# Fitting a minibinder to tRNA (adenine(22)-N(1))-methyltransferase

This site on tRNA (adenine(22)-N(1))-methyltransferase posed a problem of mixed chemistry. It was rich in arginine and lysine, yet acidic and nonpolar residues lay among them. How could a small protein complement all three?

The target sequence: MHGVARHNRAPIRPKAPDVRGEKGPQLNEQTLSMRLERVAAHVPAGARLADIGSDHGYLPVALLRRGAITAAVAGEVALTPFHAANRTVRENGLAPQISVRLADGLAAIEPGDGITAVSLCGMGGETIRDILDSGKACLSGEERLILQPNGGEQPLRQWLMDNGYRILCEEVLRENRFDYEIIVAERAGPVIYTAEELYFGPLQMQARSPAFLSKWQRKLRQKHKTLSQFAGAQRAVPEEKLQGLAREVRWINQLLA

The 63-residue starting binder: MDDIDYDRDELTPALAERAKEMLRNGYTARDFLEEYGLDSDDGIDMLAAAFINDDEIYDRLQR

Modelled complex:
């Protein structure tokens, strides 16, 4: 139970926890989760990768072992994951090729690193957006962004549009009873997406994969449950919240029709 | 590791109790959602709905 109790402060940018409620195989640099395998597939061959919030360092180590990338930076904001990533790197003999750095977000990237791809995985989309926004001076603008948000895709897509990043690829996959999205983007100058494209994903809406449609069927059911709970409440729910949920339900119904 | 068995699309009773504990100790709803890898959009609404009639916890959700 212990381990996250903080008496005087909220934790700053906590990492997404490991969801060990499932009885799946042990995950490591040799056996990546399916979501990390899909992330890995979008890293360009020969890249120099910055993996921010790398946790145990499994992604950059796996990619180096496969010969898919040439170098990496693994950025960690907290000491425990920093030491875990260092241990993984050392156990695989990859310290000359992987720099593990204790830094906040994109500040892990240093001049001369030559980073060509940045991965940000396992965090809420607003957290990824904040990391990108606060650290955008650390980016040349030529990097591929490979993003795996845990919800909050709309504000993340909004940031991409506002900063001239074109969405090149989008995926939905279901793993361990959760729908994961992957968004791949590169800077391309001014881009325009509609409100619905920001909400659902511009390429997701075109592809309409079975996984995408199943995700939105589940989300529709959850939104109806939430609305039912609010309707039964004695407390007044802000009108703005109810209108937003109603709009989302209308959009999802139109999508699934 | 915690013994909580959870679906990441769902606020189970065990997760709800953990959320109350974290909120009482000064953590935010977003801190909880990030810790357990829950959907940051649906999660905020699920917490609000789950605790809509619990004045203490609902007020803590407002920060």
């Amino acid at each position: 139970m212990h381990g996250v109790a903080r008496h005087n402060r909220a934790p700053i940018r906590p990492k997404a926890p490991d969801v060990r409620g499932e009885k799946g195989p042990q995950l490591n640099e040799q056996t990546l989760s399916m979501r990390l395998e899909r992330v890995a597939a979008h890293v360009p061959a020969g890249a120099r990768l910055a993996d921010i919030g790398s946790d145990h360092g499994y992604l950059p180590v796996a990619l180096l072992r496969r010969g898919a990338i040439t170098a990496a930076v693994a950025g960690e904001v907290a000491l425990t994951p920093f030491h875990a990533a260092n241990r993984t790197v050392r156990e695989n003999g990859l310290a000359p090729q992987i720099s593990v750095r204790l830094a906040d977000g994109l500040a892990a990237i240093e001049p001369g690193d030559g980073i060509t791809a940045v991965s940000l995985c396992g965090m809420g989309g607003e957290t990824i957006r904040d990391i990108l926004d606060s650290g955008k001076a650390c980016l040349s603008g030529e990097e591929r962004l490979i993003l795996q948000p845990n919800g909050g895709e709309q504000p993340l897509r909004q940031w991409l549009m506002d900063n001239g990043y074109r969405i090149l690829c989008e995926e939905v996959l279901r793993e361990n009873r959760f729908d994961y999205e992957i968004i791949v983007a590169e800077r391309a100058g001014p881009v325009i997406y509609t409100a619905e494209e920001l909400y659902f994903g511009p390429l997701q809406m075109q592809a309409r994969s079975p996984a995408f449609l199943s995700k939105w069927q589940r989300k529709l059911r959850q939104k109806h449950k939430t609305l039912s709970q609010f309707a039964g409440a004695q407390r007044a729910v802000p009108e703005e919240k109810l209108q937003g949920l109603a709009r989302e339900v209308r959009w999802i119904n139109q999508l699934l029709a | 590791m915690d013994d909580i068995d959870y679906d990441r699309d769902e606020l189970t009773p065990a997760l709800a109790e953990r959320a109350k504990e974290m909120l009482r100790n000064g953590y935010t709803a977003r801190d909880f959602l990030e810790e357990y890898g829950l959907d940051s959009d649906d999660g905020i609404d699920m917490l609000a709905a789950a605790f809509i009639n619990d004045d203490e916890i609902y007020d803590r959700l407002q920060r």

All structures and binding effects here were computed rather than measured, and may be mistaken. Each mutant was built on and compared with the baseline, the best design up to that point.

## R18D/D39M/M46Q/I52D

R18D/D39M/M46Q/I52D was predicted to be very harmful, leaving no reliable binding pose. Previously, binder D39 had paired with target K219, M46 had rested on target Q222, and I52 had lain against target F230, A233 and R235. R18 had no stable partner. Losing charge pairing and nonpolar packing together plausibly explained the result.

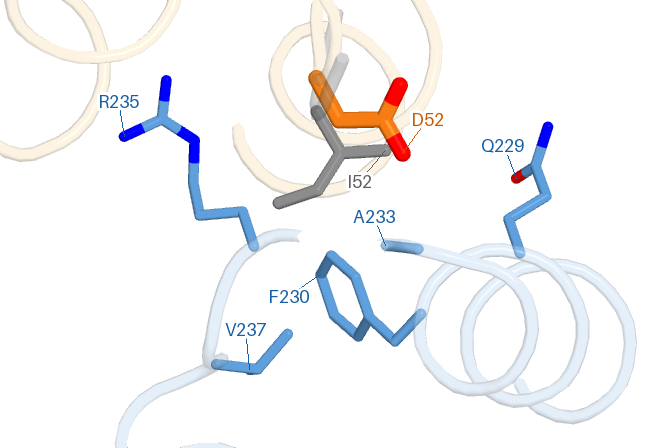
I52D overlaid on the earlier pose, with the old side chain gray, the new one orange, and target residues including F230, A233 and R235 blue. The close-ups each come from a single predicted structure, whose polar contacts are dashed; only those that persist from model to model count as bonds in the text.

## M1I/E35A

M1I/E35A was predicted to be harmless, but offered no gain. The binder's previously free first residue now grazed target P14, while position 35 in helix 2 kept only a light touch around target A16. The pose shifted, bringing binder Y27 against target R13 and P14. The baseline stayed.

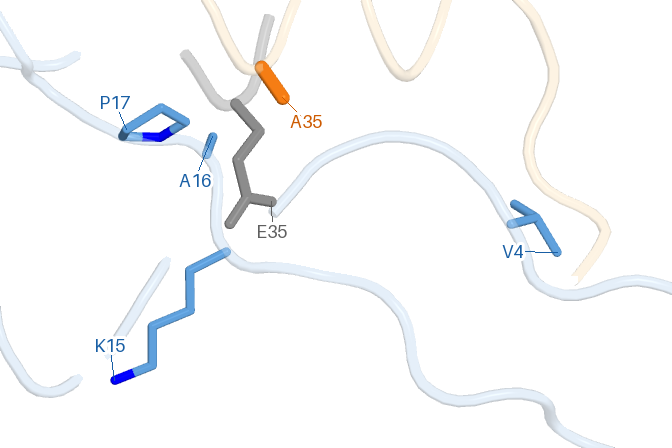
E35A near target K15, A16 and P17.

## E35W/A49Y

The prediction for E35W/A49Y was harmful. The tryptophan settled against target P14 and A16, and the tyrosine in helix 3 met target Q229 and F230, as alanine had. However, the binder moved, and its D5 lost a salt bridge to target R177. Extra bulk may have disturbed the overall fit.

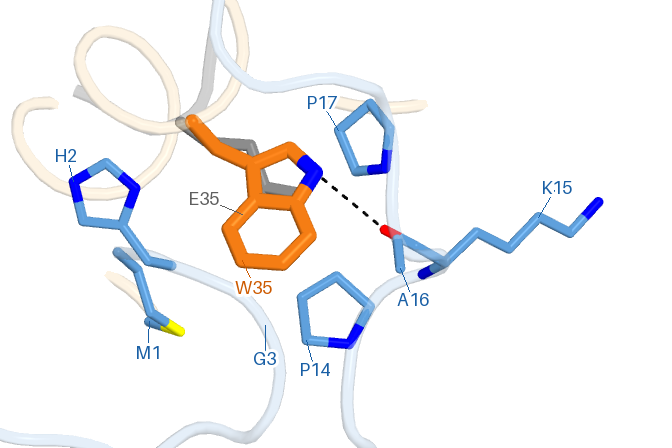
E35W near target P14, K15 and A16.

## E21D/E34D

Shortening two acids with E21D/E34D was predicted to be neutral. Position 21 in helix 1 remained outside the interface. In helix 2, D34 stopped packing against target M123 but kept hydrogen bonds to target T127 and the G124 backbone, which perhaps sufficed.

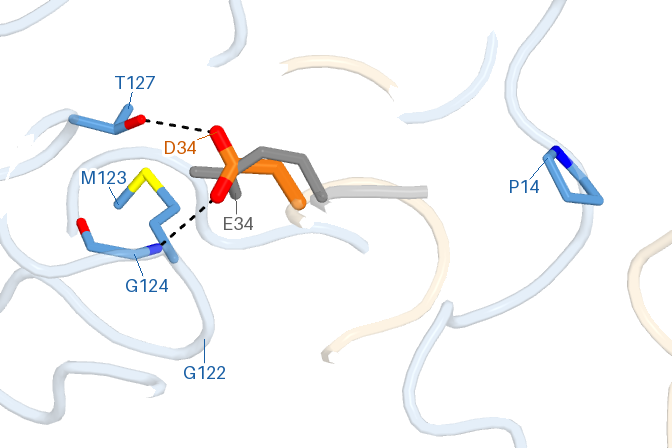
E34D beside target M123, G124 and T127.

## Y6F/L38F/D41E/D42E

Y6F/L38F/D41E/D42E came out as harmless in the prediction, without displacing the baseline. Binder position 6 lost its hold on target V19 and R177, and position 38 remained marginal. In helix 3, E41 only brushed target E126, while E42 kept the salt bridge to target K219 but not K223. As the pose shifted, a hydrogen bond to target G152 passed from binder position 41 to D39, possibly compensating.

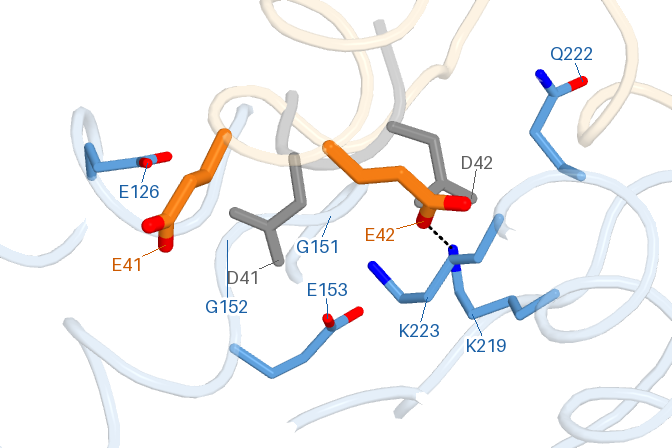
D42E and D41E with target E126, E153, K219 and K223.

## M1D/D7Y

M1D/D7Y was predicted to make little difference. The formerly unengaged first residue formed salt bridges with target R174 and R218, and loop position 7 moved from target R177 to F178. Binder D5 switched from target R177 to R174, so the shifted loop may largely have traded partners.

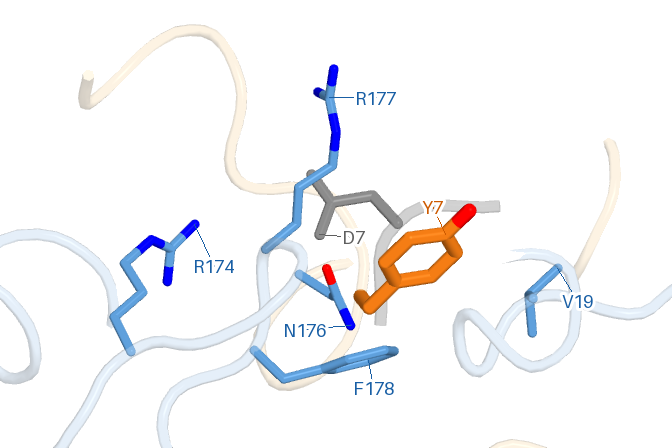
D7Y near target R174, R177 and F178.

## R18N/D45R

R18N/D45R was predicted to be severely harmful, and no dependable pose emerged. D45 in helix 3 had formed a salt bridge with target K241, where arginine would probably be repelled. Yet both mutants that lost their pose also replaced binder R18, so an indirect role for that helix 1 residue remained possible.

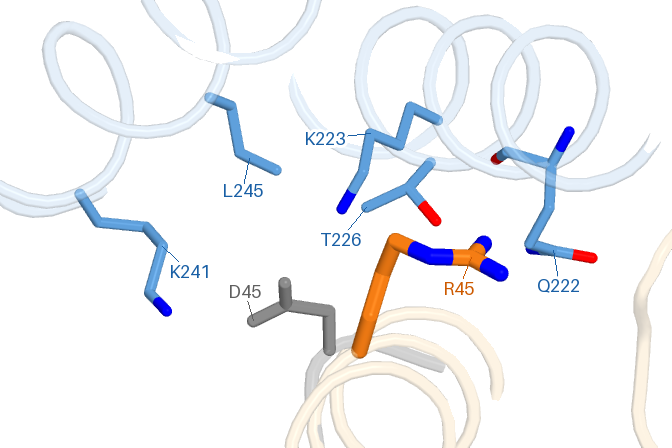
D45R overlaid on the earlier pose, near target K223, T226 and K241.

## A50E/N53D

A50E/N53D was predicted to be helpful and became the baseline. In helix 3, where alanine had lacked a partner, E50 hydrogen-bonded to target Q229. Loop residue 53 went from a glancing touch to packing against target A233 and Q234, with hydrogen bonds to the Q234 and R235 backbone. Carboxylates accept hydrogen bonds well, so either mutation could have contributed.

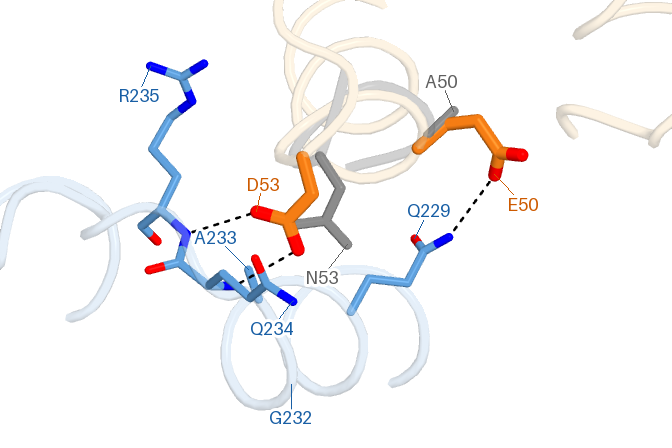
N53D and A50E with target Q229, A233, Q234 and R235.

## R8P/D31E/E35A/A48M

For R8P/D31E/E35A/A48M, the predicted effect was helpful, and all four were carried forward. In a shifted pose, loop residue 8 gave up a hydrogen bond to target Y180 and nestled against R177 and F178. In helix 2, previously unengaged position 31 formed a salt bridge with target R13, while A35 gained packing against target P17 and a backbone hydrogen bond with V19. In helix 3, M48 reached beyond target F230 to P238 and K241. Longer reach may have helped, but no mutation could be credited alone.

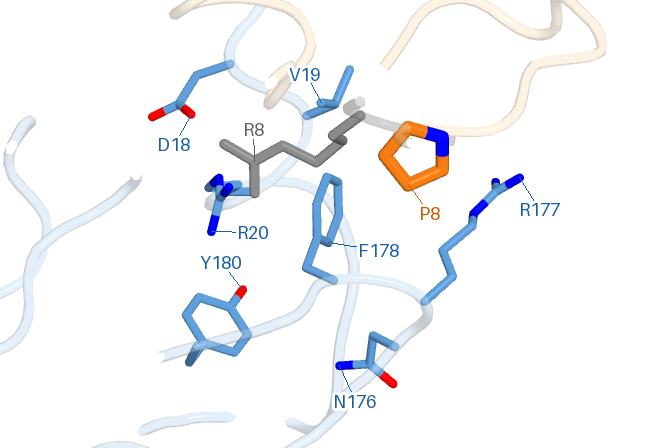
R8P beside target R177, F178 and Y180.

## M1P/T28S

M1P/T28S was predicted to be harmless and was not retained. Binder position 1 let go of target V19, and position 28 lost its faint contact with target R13. Both loop contacts seemed dispensable.

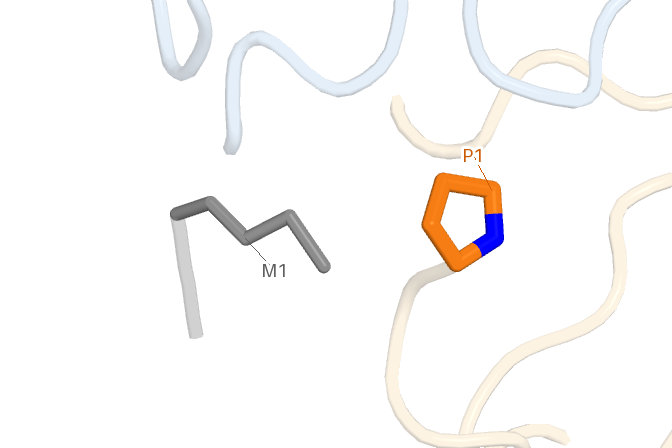
M1P with the old binder overlaid on the new pose and no target residue near enough to draw.

## D53P/D55E

D53P/D55E had a strongly harmful predicted effect. Proline, whose side chain cannot hydrogen-bond, lost the hold on the target's A233–R235 loop. In helix 4, E55 merely skimmed target R235, where aspartate had formed a salt bridge. This target loop appeared to be an anchor sensitive to geometry.

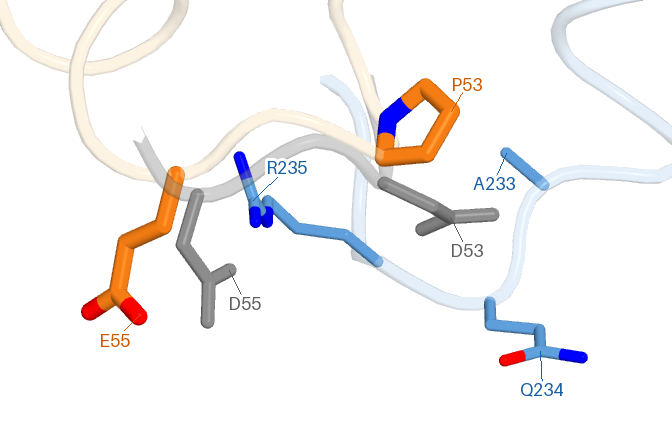
D53P and D55E with target A233, Q234 and R235.

## Y27D/D53F

Y27D/D53F was predicted to be very harmful. Binder loop residue Y27 had lain against target R13, P14 and A16 and hydrogen-bonded to the backbone there; aspartate kept none of this. F53 still met target A233 but lost the hydrogen bonds to Q234 and R235. Separate attachments probably weakened together.

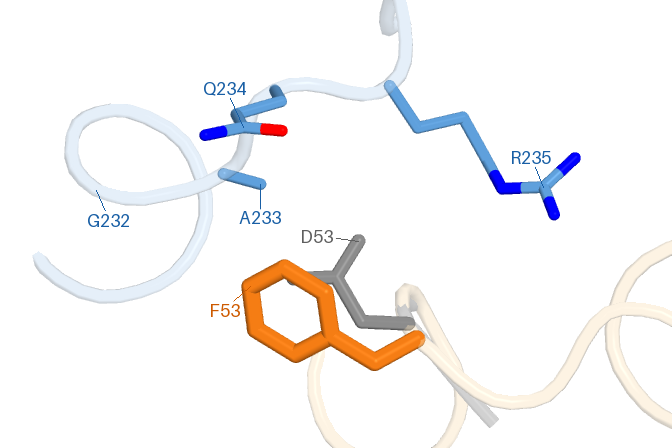
D53F beside target A233, Q234 and R235.

## S40I/D41Q

The prediction for S40I/D41Q was helpful, making it the baseline. In helix 3, I40 only grazed target E126, much as serine had. D41 had sat near that same acid, whereas Q41 made no lasting contact. Relief of repulsion was a plausible reason, consistent with the lack of gain when E41 kept the charge. Binder D9 and M22 also gained contacts with target Q222 and A16, respectively.

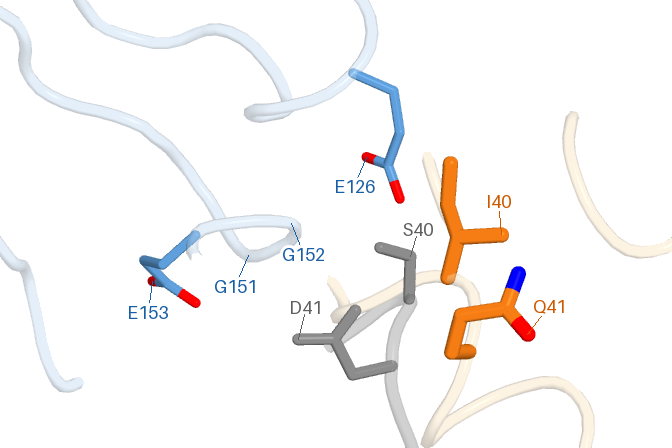
S40I and D41Q near target E126, G152 and E153.

## G37Q/D45V

G37Q/D45V was predicted to be harmless, and the baseline stood. Loop position 37 exchanged a backbone hydrogen bond to target R20 for packing against V19 and F178. Valine gave up the salt bridge to target K241 and leaned on F230. Nonpolar contacts may have offset the polar losses.

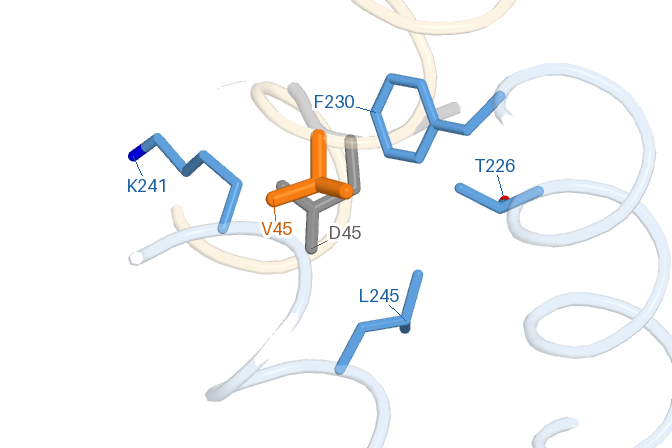
D45V with target F230, K241 and L245.

## E31Y/M48R

E31Y/M48R was harmful, according to the prediction. Tyrosine met target A16 but forfeited the salt bridge to R13. Arginine kept target F230 but lost P238, and its positive charge probably suited the surroundings of target K241 poorly.

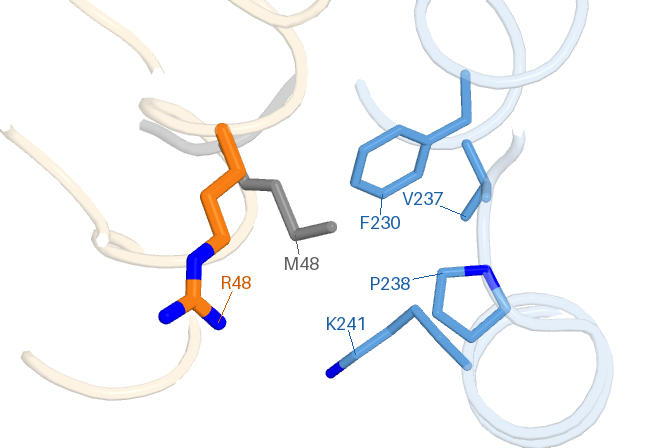
M48R near target F230, P238 and K241.

## I40R/A49M

I40R/A49M was predicted to be highly harmful. R40 pressed more closely on target E126, though without a salt bridge. M49 retained target Q229 and F230 but lost T226, and binder D53 stopped packing against target A233 and Q234. As with A49Y, a larger residue may have unseated helix 3, although neither was tested alone.

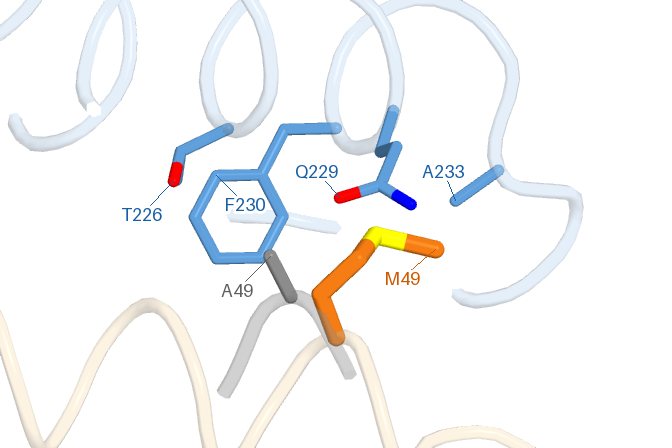
A49M beside target T226, Q229 and F230.

## D9N/Y36A/D39N/D53H

The predicted effect of D9N/Y36A/D39N/D53H was very harmful. Neutralizing binder loop residue 9 removed its salt bridges to target R174 and R218. A36 in helix 2 lost target P17, N39 lost the hydrogen bond to target G152, and H53 lost those to target Q234 and R235. The pose shifted, and the damage could have been cumulative.

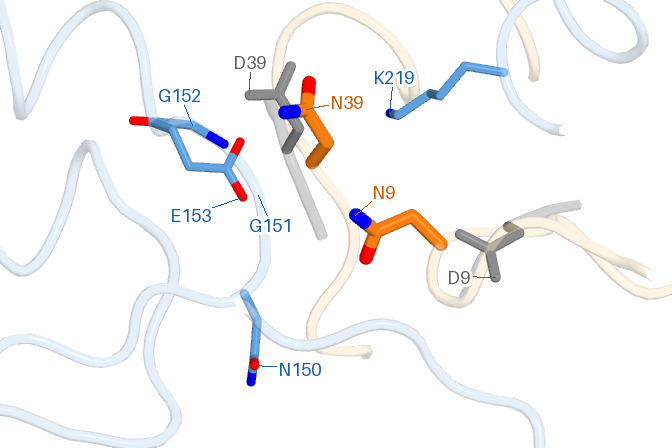
D9N and D39N near target N150, G151, G152 and K219, with the old binder overlaid on the new pose.

## R8P/D31E/E35A/S40I/D41Q/A48M/A50E/N53D

The best design combined these mutations and was predicted to be far better than the start.

Its sequence: MDDIDYDPDELTPALAERAKEMLRNGYTAREFLEAYGLDIQDGIDMLMAEFIDDDEIYDRLQR

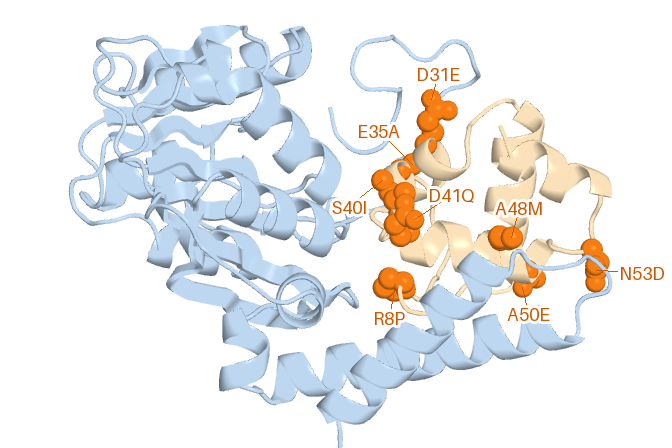
The final complex, with the target pale blue, the binder pale orange and the changed side chains as orange spheres.

What did this target want? The predictions favored binder acids facing basic target residues: D5 at R177, D9 at R174 and R218, E31 at R13, D42 at K219 and K223, and D55 at R235. They also favored hydrogen-bond acceptors, with binder E50 at target Q229 and especially D53 against the backbone of target Q234 and R235. Every mutant replacing D53 fared far worse, though each carried other mutations.

For packing, the favored binder placed P8 against target F178, aromatic Y27 along target R13–A16, flexible, nonpolar M48 against target F230 and P238, and small A49 against target T226, Q229 and F230.

Because mutations always came in groups, the cautions remained inferences. The predictions favored avoiding bulk at binder position 49, positive charge at 45 and 48, and negative charge at 41, beside target E126. Even on this largely basic site, the preferred charge depended on the nearest neighbors.